# Reshaping an antibody against a ribbon-helix-helix antitoxin

The target was a ribbon-helix-helix domain protein from Eubacteriales, the antitoxin component of a toxin-antitoxin system.

Target sequence: MSTLTVSKERLNFTVDLLITMVVEELAKETGKDYKEVLMDFLTSKTGKALYDDSNGLWHNGPSYIADMYIDEKNHLQK

Starting antibody Fv, with heavy (HC) and light (LC) chains each numbered sequentially: VH: EVQLVESGGGLVQPGGSLRLSCAASEFTLSLYPMSWVRQAPGKGLEWVSVILRTGGTNYADSVKGRFTISRDNSKNTLYLQMNSLRAEDTGVYYCARLPFKFGDYWGQGTLVTVSS VL: DIQMTQSPSSLSASVGDRVTITCQASQDVGVKLNWYQQKPGKAPKLLIFDASNLQTGVPSRFSASGSGTDFTFTISSLQPEDIATYYCHQLNNESLTFGQGTRLEIK

The predicted pose of the binder on its target:
Amino acid sequence: MSTLTVSKERLNFTVDLLITMVVEELAKETGKDYKEVLMDFLTSKTGKALYDDSNGLWHNGPSYIADMYIDEKNHLQK
Amino acid sequence: EVQLVESGGGLVQPGGSLRLSCAASEFTLSLYPMSWVRQAPGKGLEWVSVILRTGGTNYADSVKGRFTISRDNSKNTLYLQMNSLRAEDTGVYYCARLPFKFGDYWGQGTLVTVSS
Amino acid sequence: DIQMTQSPSSLSASVGDRVTITCQASQDVGVKLNWYQQKPGKAPKLLIFDASNLQTGVPSRFSASGSGTDFTFTISSLQPEDIATYYCHQLNNESLTFGQGTRLEIK
């Protein structure tokens, strides 16, 4: 069992870098303004879940996380 | 167009200090992770430091405790304060915007020479 | 810090050859690894992001694969303009380290 005694600071650092990669990809794909996409992502369920130490989501690549976010948004369209 | 312009390089004696600047245009610097990367003459790229959107910072082991990355969001400018300089710190210093267009969003570099 | 080891350090090949460069990380970096190209006197240029994704405008002869600790970068048919030094770069944690580079020359 990898009990990464990862400080909250190091986890947050890794997650913040990942969020930037995800948001840049999303903005490119949608044609929307980067700042608008960043704010929407940070407040989304997907964005908030990245900071949860227990789920390991931050181990995934930016494209995987972007797909999760798109699925979240499509689910909410109705 | 996106531009990054480094300045502040020069000749300095071992033990000395320099402050590098990187002025950004056509994007808001504080919304992206920003990095300093250096290259010694004839050598490969070496990551030096990063500052994230949130203000989190980190440094390569070789410079930790001697270098400080910072930014002034009102001037849209990134800085690298270099103290206790050593000969092995000699090289061209680039600022870069991370992560995707890392190679597309680099400055031209500023030369730092640490020599007696 | 995560160490990134590239192989080979230098390589000579003929136009039309298949060129393979490898990168090994000292710790699992998932797919958070980029490849880029640097020509003399120029800033580096991103070719591959997230281990395998081709950046817009990069020729299809470039490709890459891998995850975890072992990564491979391939040029399927070497062209004269591909003379450069190639670097892997990990973005998995706060240390953001580069491989030492692979200098590619044409015979």

All structures and binding outcomes here were predicted by computer, not measured.

## CDR-H1 and CDR-H3

The first design, HC L31I/Y32F, was predicted to make the binder less potent than the starting antibody. Originally, both CDR-H1 residues rested against target Y34, and HC L31 also made a backbone hydrogen bond to it and touched target K35. The variant could not be placed on the target with confidence, so contacts could not explain the loss. The starting antibody remained the incumbent, the best design so far.

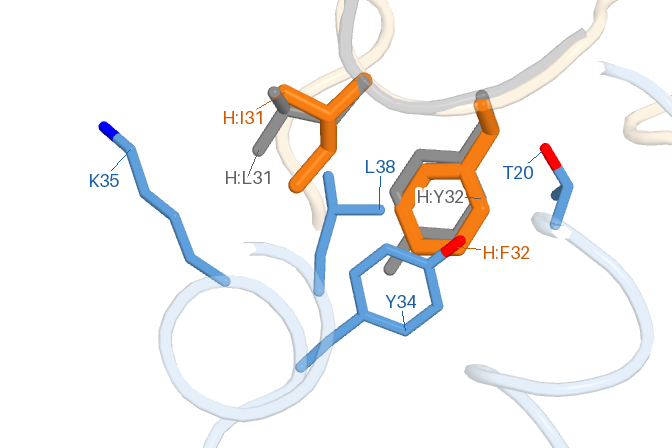
HC L31I/Y32F beside target T20, Y34, K35 and L38, with old side chains gray, new ones orange and target residues blue. Throughout, dashed lines are the polar contacts of just the one model drawn; only those that persist from model to model count as bonds in the text.

Predicted binding improved with HC P99G, which became the incumbent. This CDR-H3 proline had only grazed target M21 and E24, and the glycine made no lasting contact, while HC L52 lost its packing on target D16. With no new contact to explain the gain, one possibility is that glycine's small size and flexible backbone let the loop settle more comfortably.

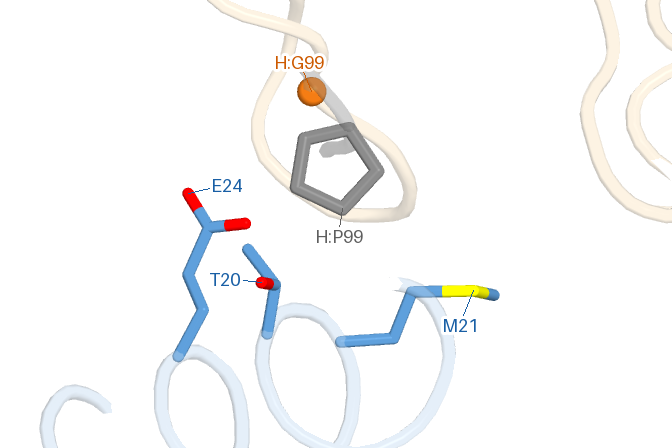
HC P99G with target T20, M21 and E24.

## CDR-L3 alongside the heavy-chain loops

Put simply, HC F102S with LC N92G was expected to stick about as tightly as the incumbent, which stayed. In CDR-H3, serine traded the ring's packing on target E24, E25 and K28 for a hydrogen bond to E24. In CDR-L3, the backbone hydrogen bond from position 92 moved from target T14 to R10. These exchanges may have roughly balanced.

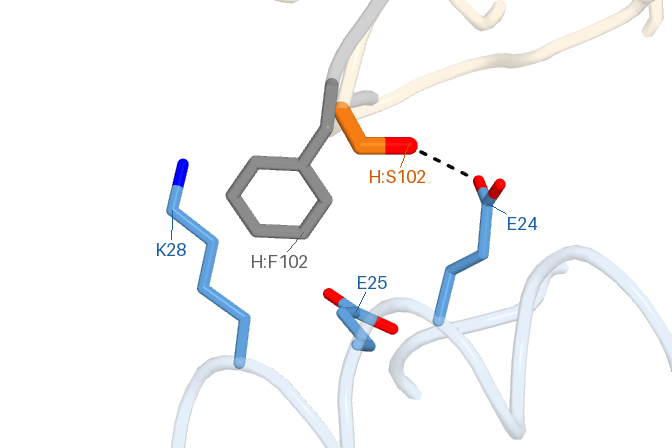
HC F102S near target E24, E25 and K28.

The computed effect of HC Y32H with LC E94Q was close to null, and neither replacement was kept. Histidine preserved a ring against target Y34 but lost the tyrosine's contact with target T20. The neutral glutamine lay against target E9, where glutamate had met F13, and LC N92 lost its backbone hydrogen bond to target T14.

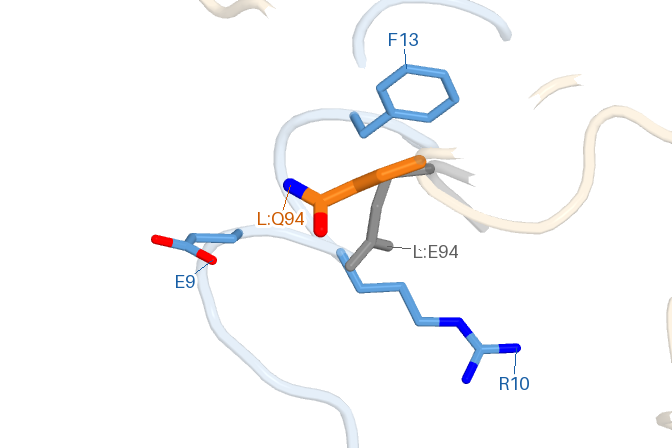
LC E94Q with target E9, R10 and F13.

Between LC N92T/E94L and the incumbent, the predicted advantage went to the incumbent. Threonine gave up the backbone hydrogen bond to target T14 and merely brushed F13 and T14. Leucine leaned on target R10 instead of F13, and HC L52 regained target D16. The previous design had lost the same hydrogen bond at no evident cost, so that loss alone is a poor explanation.

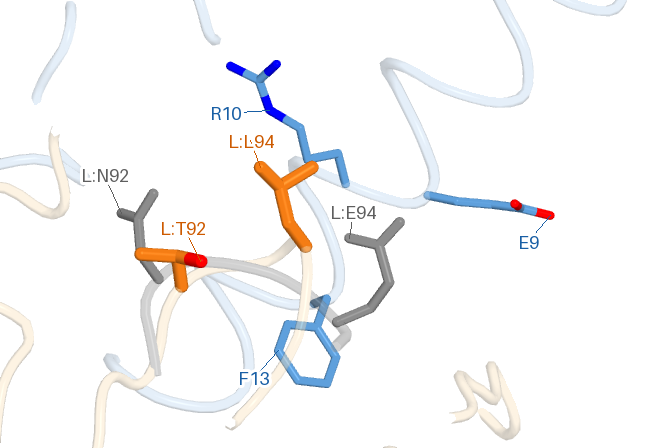
LC N92T/E94L beside target E9, R10 and F13.

## Along the target helix from D16 to K28

HC P33I/F102L was predicted to render the binder far more potent, and both replacements joined HC G99 in the incumbent. In CDR-H1, proline had touched target L17 and T20, whereas isoleucine lay against D16 and L17. In CDR-H3, leucine kept the packing on target E24 and K28, let go of E25 and added a backbone hydrogen bond to E24.

The neighbors changed too. HC F100 and K101 gained backbone hydrogen bonds to target E24, and HC F100 gained packing against it, although LC N92 lost its bond to target T14. A glutamate carboxylate is a good partner for consecutive backbone NH groups, so the loop may have formed a cradle around it. Neither replacement was tested alone, so the credit belongs to the pair.

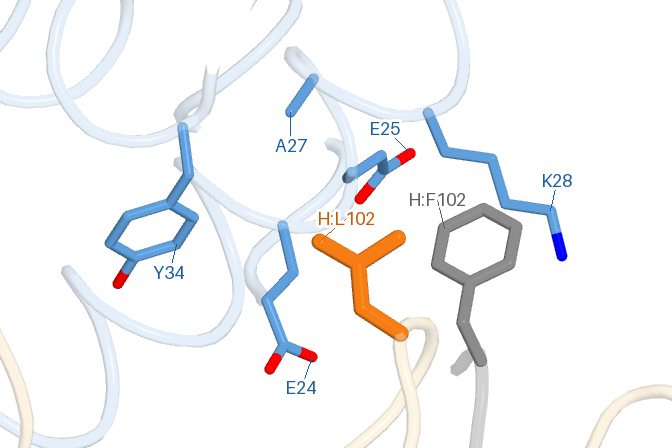
HC F102L among target E24, E25, A27, K28 and Y34.

Modelled binding was severely impaired in HC Y32N/G99F. In the incumbent, HC Y32 rested on target Y34 and HC G99 just reached target E24. The variant had no reliable placement. Removing a ring from CDR-H1 could have cost packing, while adding one to CDR-H3 could have crowded the loop.

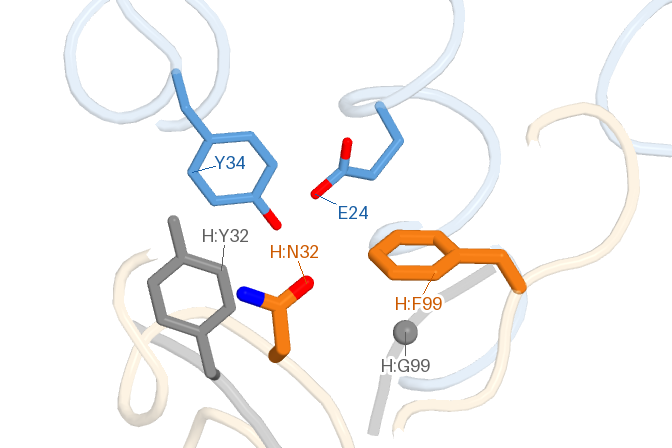
HC Y32N/G99F with target E24 and Y34.

In short, HC Y32F/F100S was expected to stick far less tightly than the incumbent. Phenylalanine at HC 32 still met target Y34. HC F100, however, had spread across target L17, T20, M21 and E24, and serine only skimmed M21 and E24, without the backbone hydrogen bond. LC T56 also lost its hydrogen bond to target K28. Uncovering a largely hydrophobic patch of helix seems the likeliest cause, though it was not isolated.

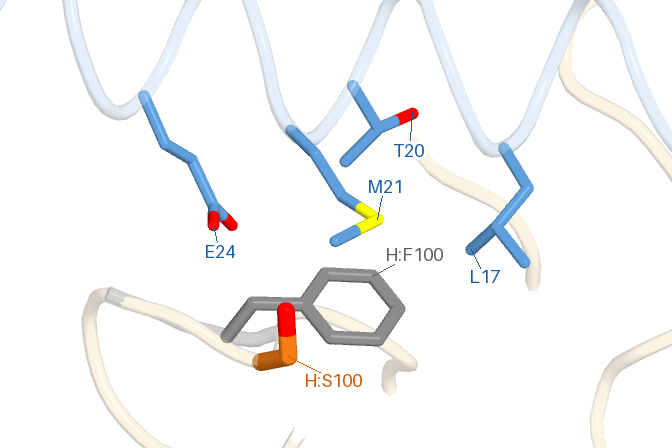
HC F100S against target L17, T20, M21 and E24.

The predicted effect of HC G99E was strongly unfavorable. Glycine had sat at the edge of target E24, and no dependable binding arrangement emerged for the variant. Repulsion between the two glutamates is plausible. Since uncharged proline had also fared worse than glycine, a need for space or backbone freedom is the broader reading.

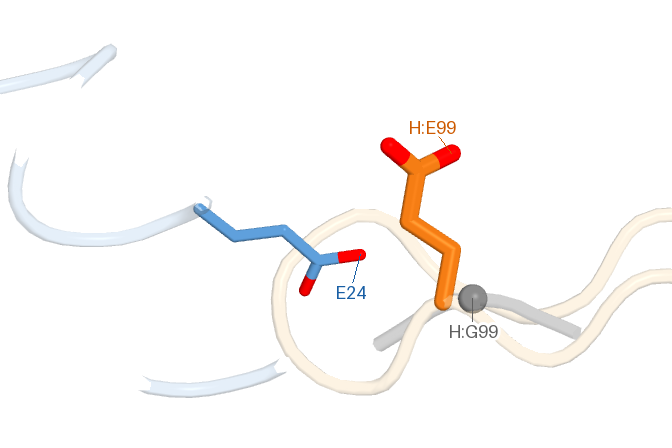
HC G99E next to target E24.

## CDR-H2 and its neighboring loops

Against HC L52Q/G99L, the incumbent held a large computed advantage. HC L52 in CDR-H2 had lain across target N12, F13 and D16, and the more polar glutamine retained only F13. Leucine at HC 99 made fuller contact with target E24 than glycine had, yet that did not rescue the design. Either reduced CDR-H2 packing or a strained CDR-H3 could account for the result.

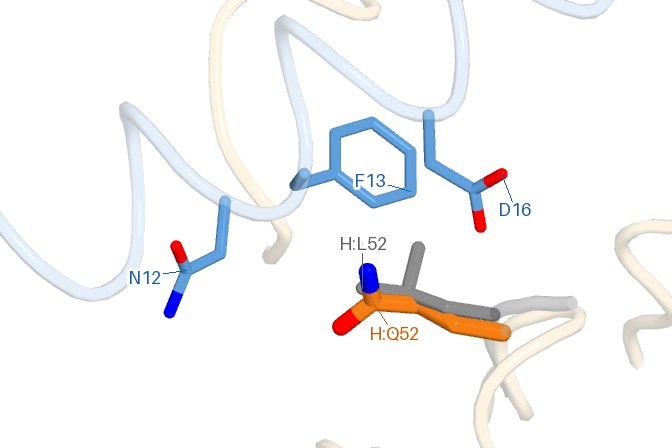
HC L52Q with target N12, F13 and D16.

HC L52F/F100I was predicted to leave the binder far less potent than the incumbent. It altered both the leucine on target N12, F13 and D16 and the ring on target L17, T20, M21 and E24. The resulting complex was too uncertain for new contacts to be read. Both replacements were hydrophobic, which suggests that shape mattered at one or both sites.

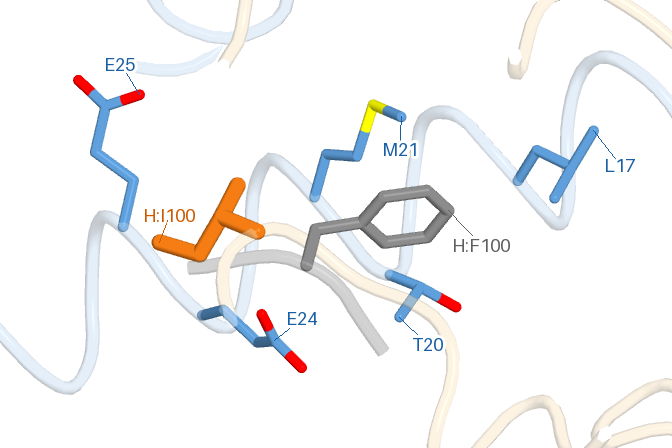
HC F100I near target L17, T20, M21, E24 and E25.

Computed binding was also badly impaired in HC I33E/L52P, which found no convincing fit. HC I33 had packed against target D16 and L17, and HC L52 against target N12, F13 and D16. Glutamate may have brought an unwelcome negative charge toward that aspartate, and proline may have distorted the CDR-H2 backbone.

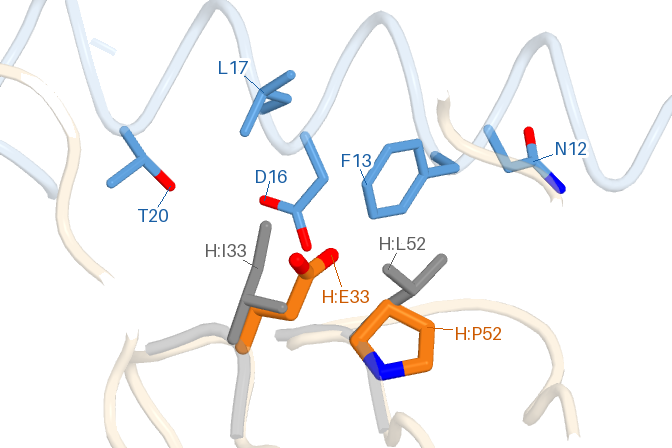
HC I33E/L52P laid onto the earlier design's pose, with target N12, F13, D16, L17 and T20.

## Around target E24 and Y34

Put plainly, HC Y32M/G99A was expected to hold the target much less tightly. Methionine kept the contact with target Y34, and alanine, like glycine, hardly reached target E24. The differences lay elsewhere: HC L102 lost its backbone hydrogen bond to target E24, HC K101 came off target K28, and HC R53 came off target L38. New packing of HC L31 on target M39 and HC L102 on target Y34 did not compensate. Even a methyl group at HC 99 may have disturbed the loop, although the methionine could share the blame.

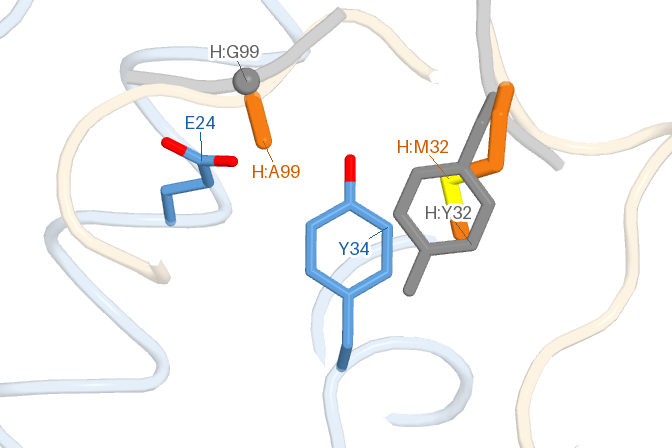
HC Y32M/G99A beside target E24 and Y34.

HC L102I had an unfavorable effect on predicted binding. Isoleucine still packed against target E24, but it lost the backbone hydrogen bond and touched target Y34 instead of K28. The two side chains are isomers, and isoleucine branches closer to the backbone, which may have pushed the loop out of its hydrogen-bonding geometry.

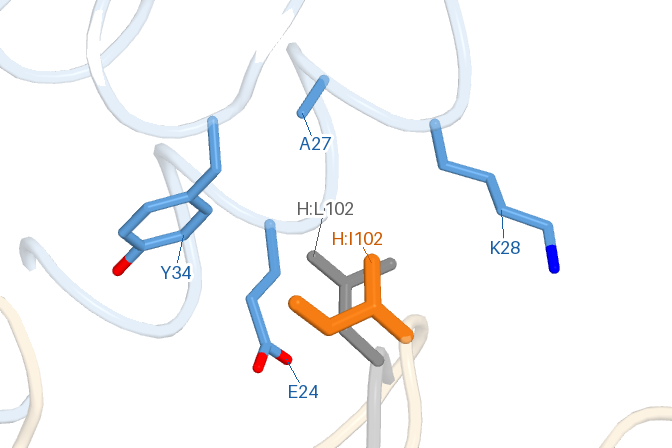
HC L102I with target E24, A27, K28 and Y34.

Set against HC L31H/L52Y, the incumbent came out far ahead in modelled binding. HC L31 had nestled against target K35 and L38, and HC L52 against target N12, F13 and D16. More polar, rigid rings may have fitted these sites poorly, but without a trustworthy structure for the variant the cause remained open.

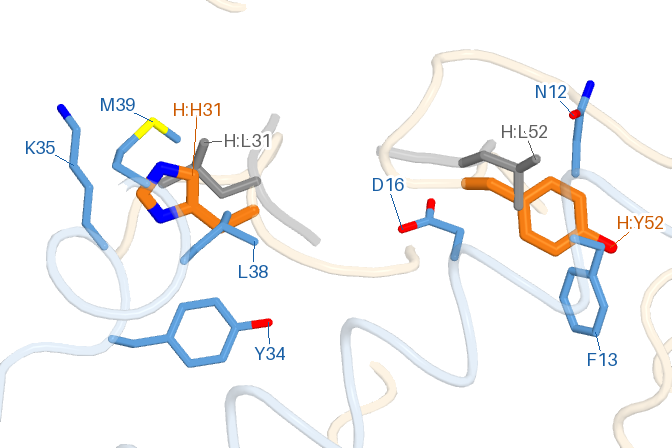
HC L31H/L52Y laid onto the earlier design's pose, with target N12, F13, D16, Y34, K35, L38 and M39.

HC K101Y with LC E94P was predicted to make the binder more potent than the incumbent, and both replacements were kept. The lysine had rested on target K28, a like charge. Tyrosine instead lay across target M21, E24 and E25 and hydrogen-bonded to E25, while preserving the backbone bond to E24. A ring tipped with a hydroxyl suits such a mix of hydrophobic and acidic surface. Proline at LC 94 kept target F13 and gave up R10. The contacts point toward the tyrosine, but the two effects were not separated.

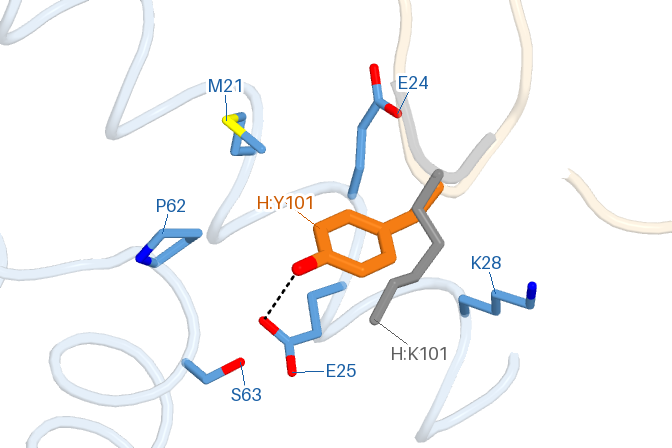
HC K101Y among target M21, E24, E25, K28, P62 and S63.

## The whole interface

That last design was the best overall, carrying HC P33I/P99G/K101Y/F102L and LC E94P. Its predicted binding was far better than the starting antibody's, and its interface was modelled with confidence.

Final sequence: VH: EVQLVESGGGLVQPGGSLRLSCAASEFTLSLYIMSWVRQAPGKGLEWVSVILRTGGTNYADSVKGRFTISRDNSKNTLYLQMNSLRAEDTGVYYCARLGFYLGDYWGQGTLVTVSS VL: DIQMTQSPSSLSASVGDRVTITCQASQDVGVKLNWYQQKPGKAPKLLIFDASNLQTGVPSRFSASGSGTDFTFTISSLQPEDIATYYCHQLNNPSLTFGQGTRLEIK

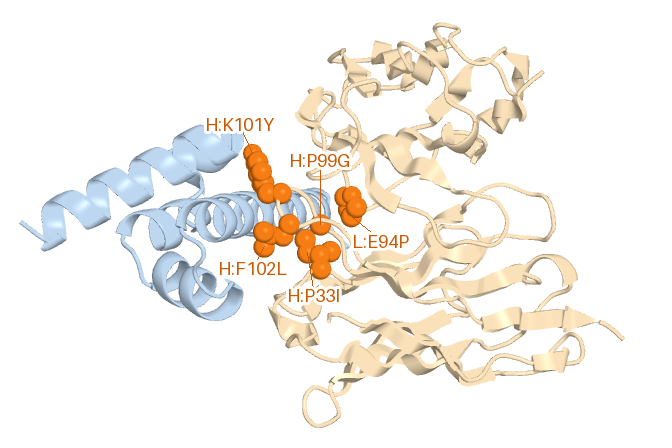
The final complex, with the target pale blue, the binder pale orange and side chains that differ from the start as orange spheres.

The predictions favored a CDR-H3 whose backbone at HC 100 to 102 hydrogen-bonded to target E24. That loop did best with glycine at 99, phenylalanine at 100 over target L17, T20 and M21, tyrosine at 101 reaching target E25, and leucine at 102 beside target K28.

Around it, they favored aliphatic side chains at HC 31, 33 and 52, facing target L38, L17 and F13 respectively, and a ring at HC 32 against target Y34. These preferences rested on paired replacements and were less certain. HC R53, never varied, formed a salt bridge with target D16, while LC L91, P94 and L96 helped cover target L17 and F13.

The predictions argued most directly against replacing HC G99 or putting isoleucine at HC 102. More tentatively, they disfavored removing the ring at HC 100, placing an acid at HC 33, or swapping HC L52 for a polar residue, an aromatic one or proline.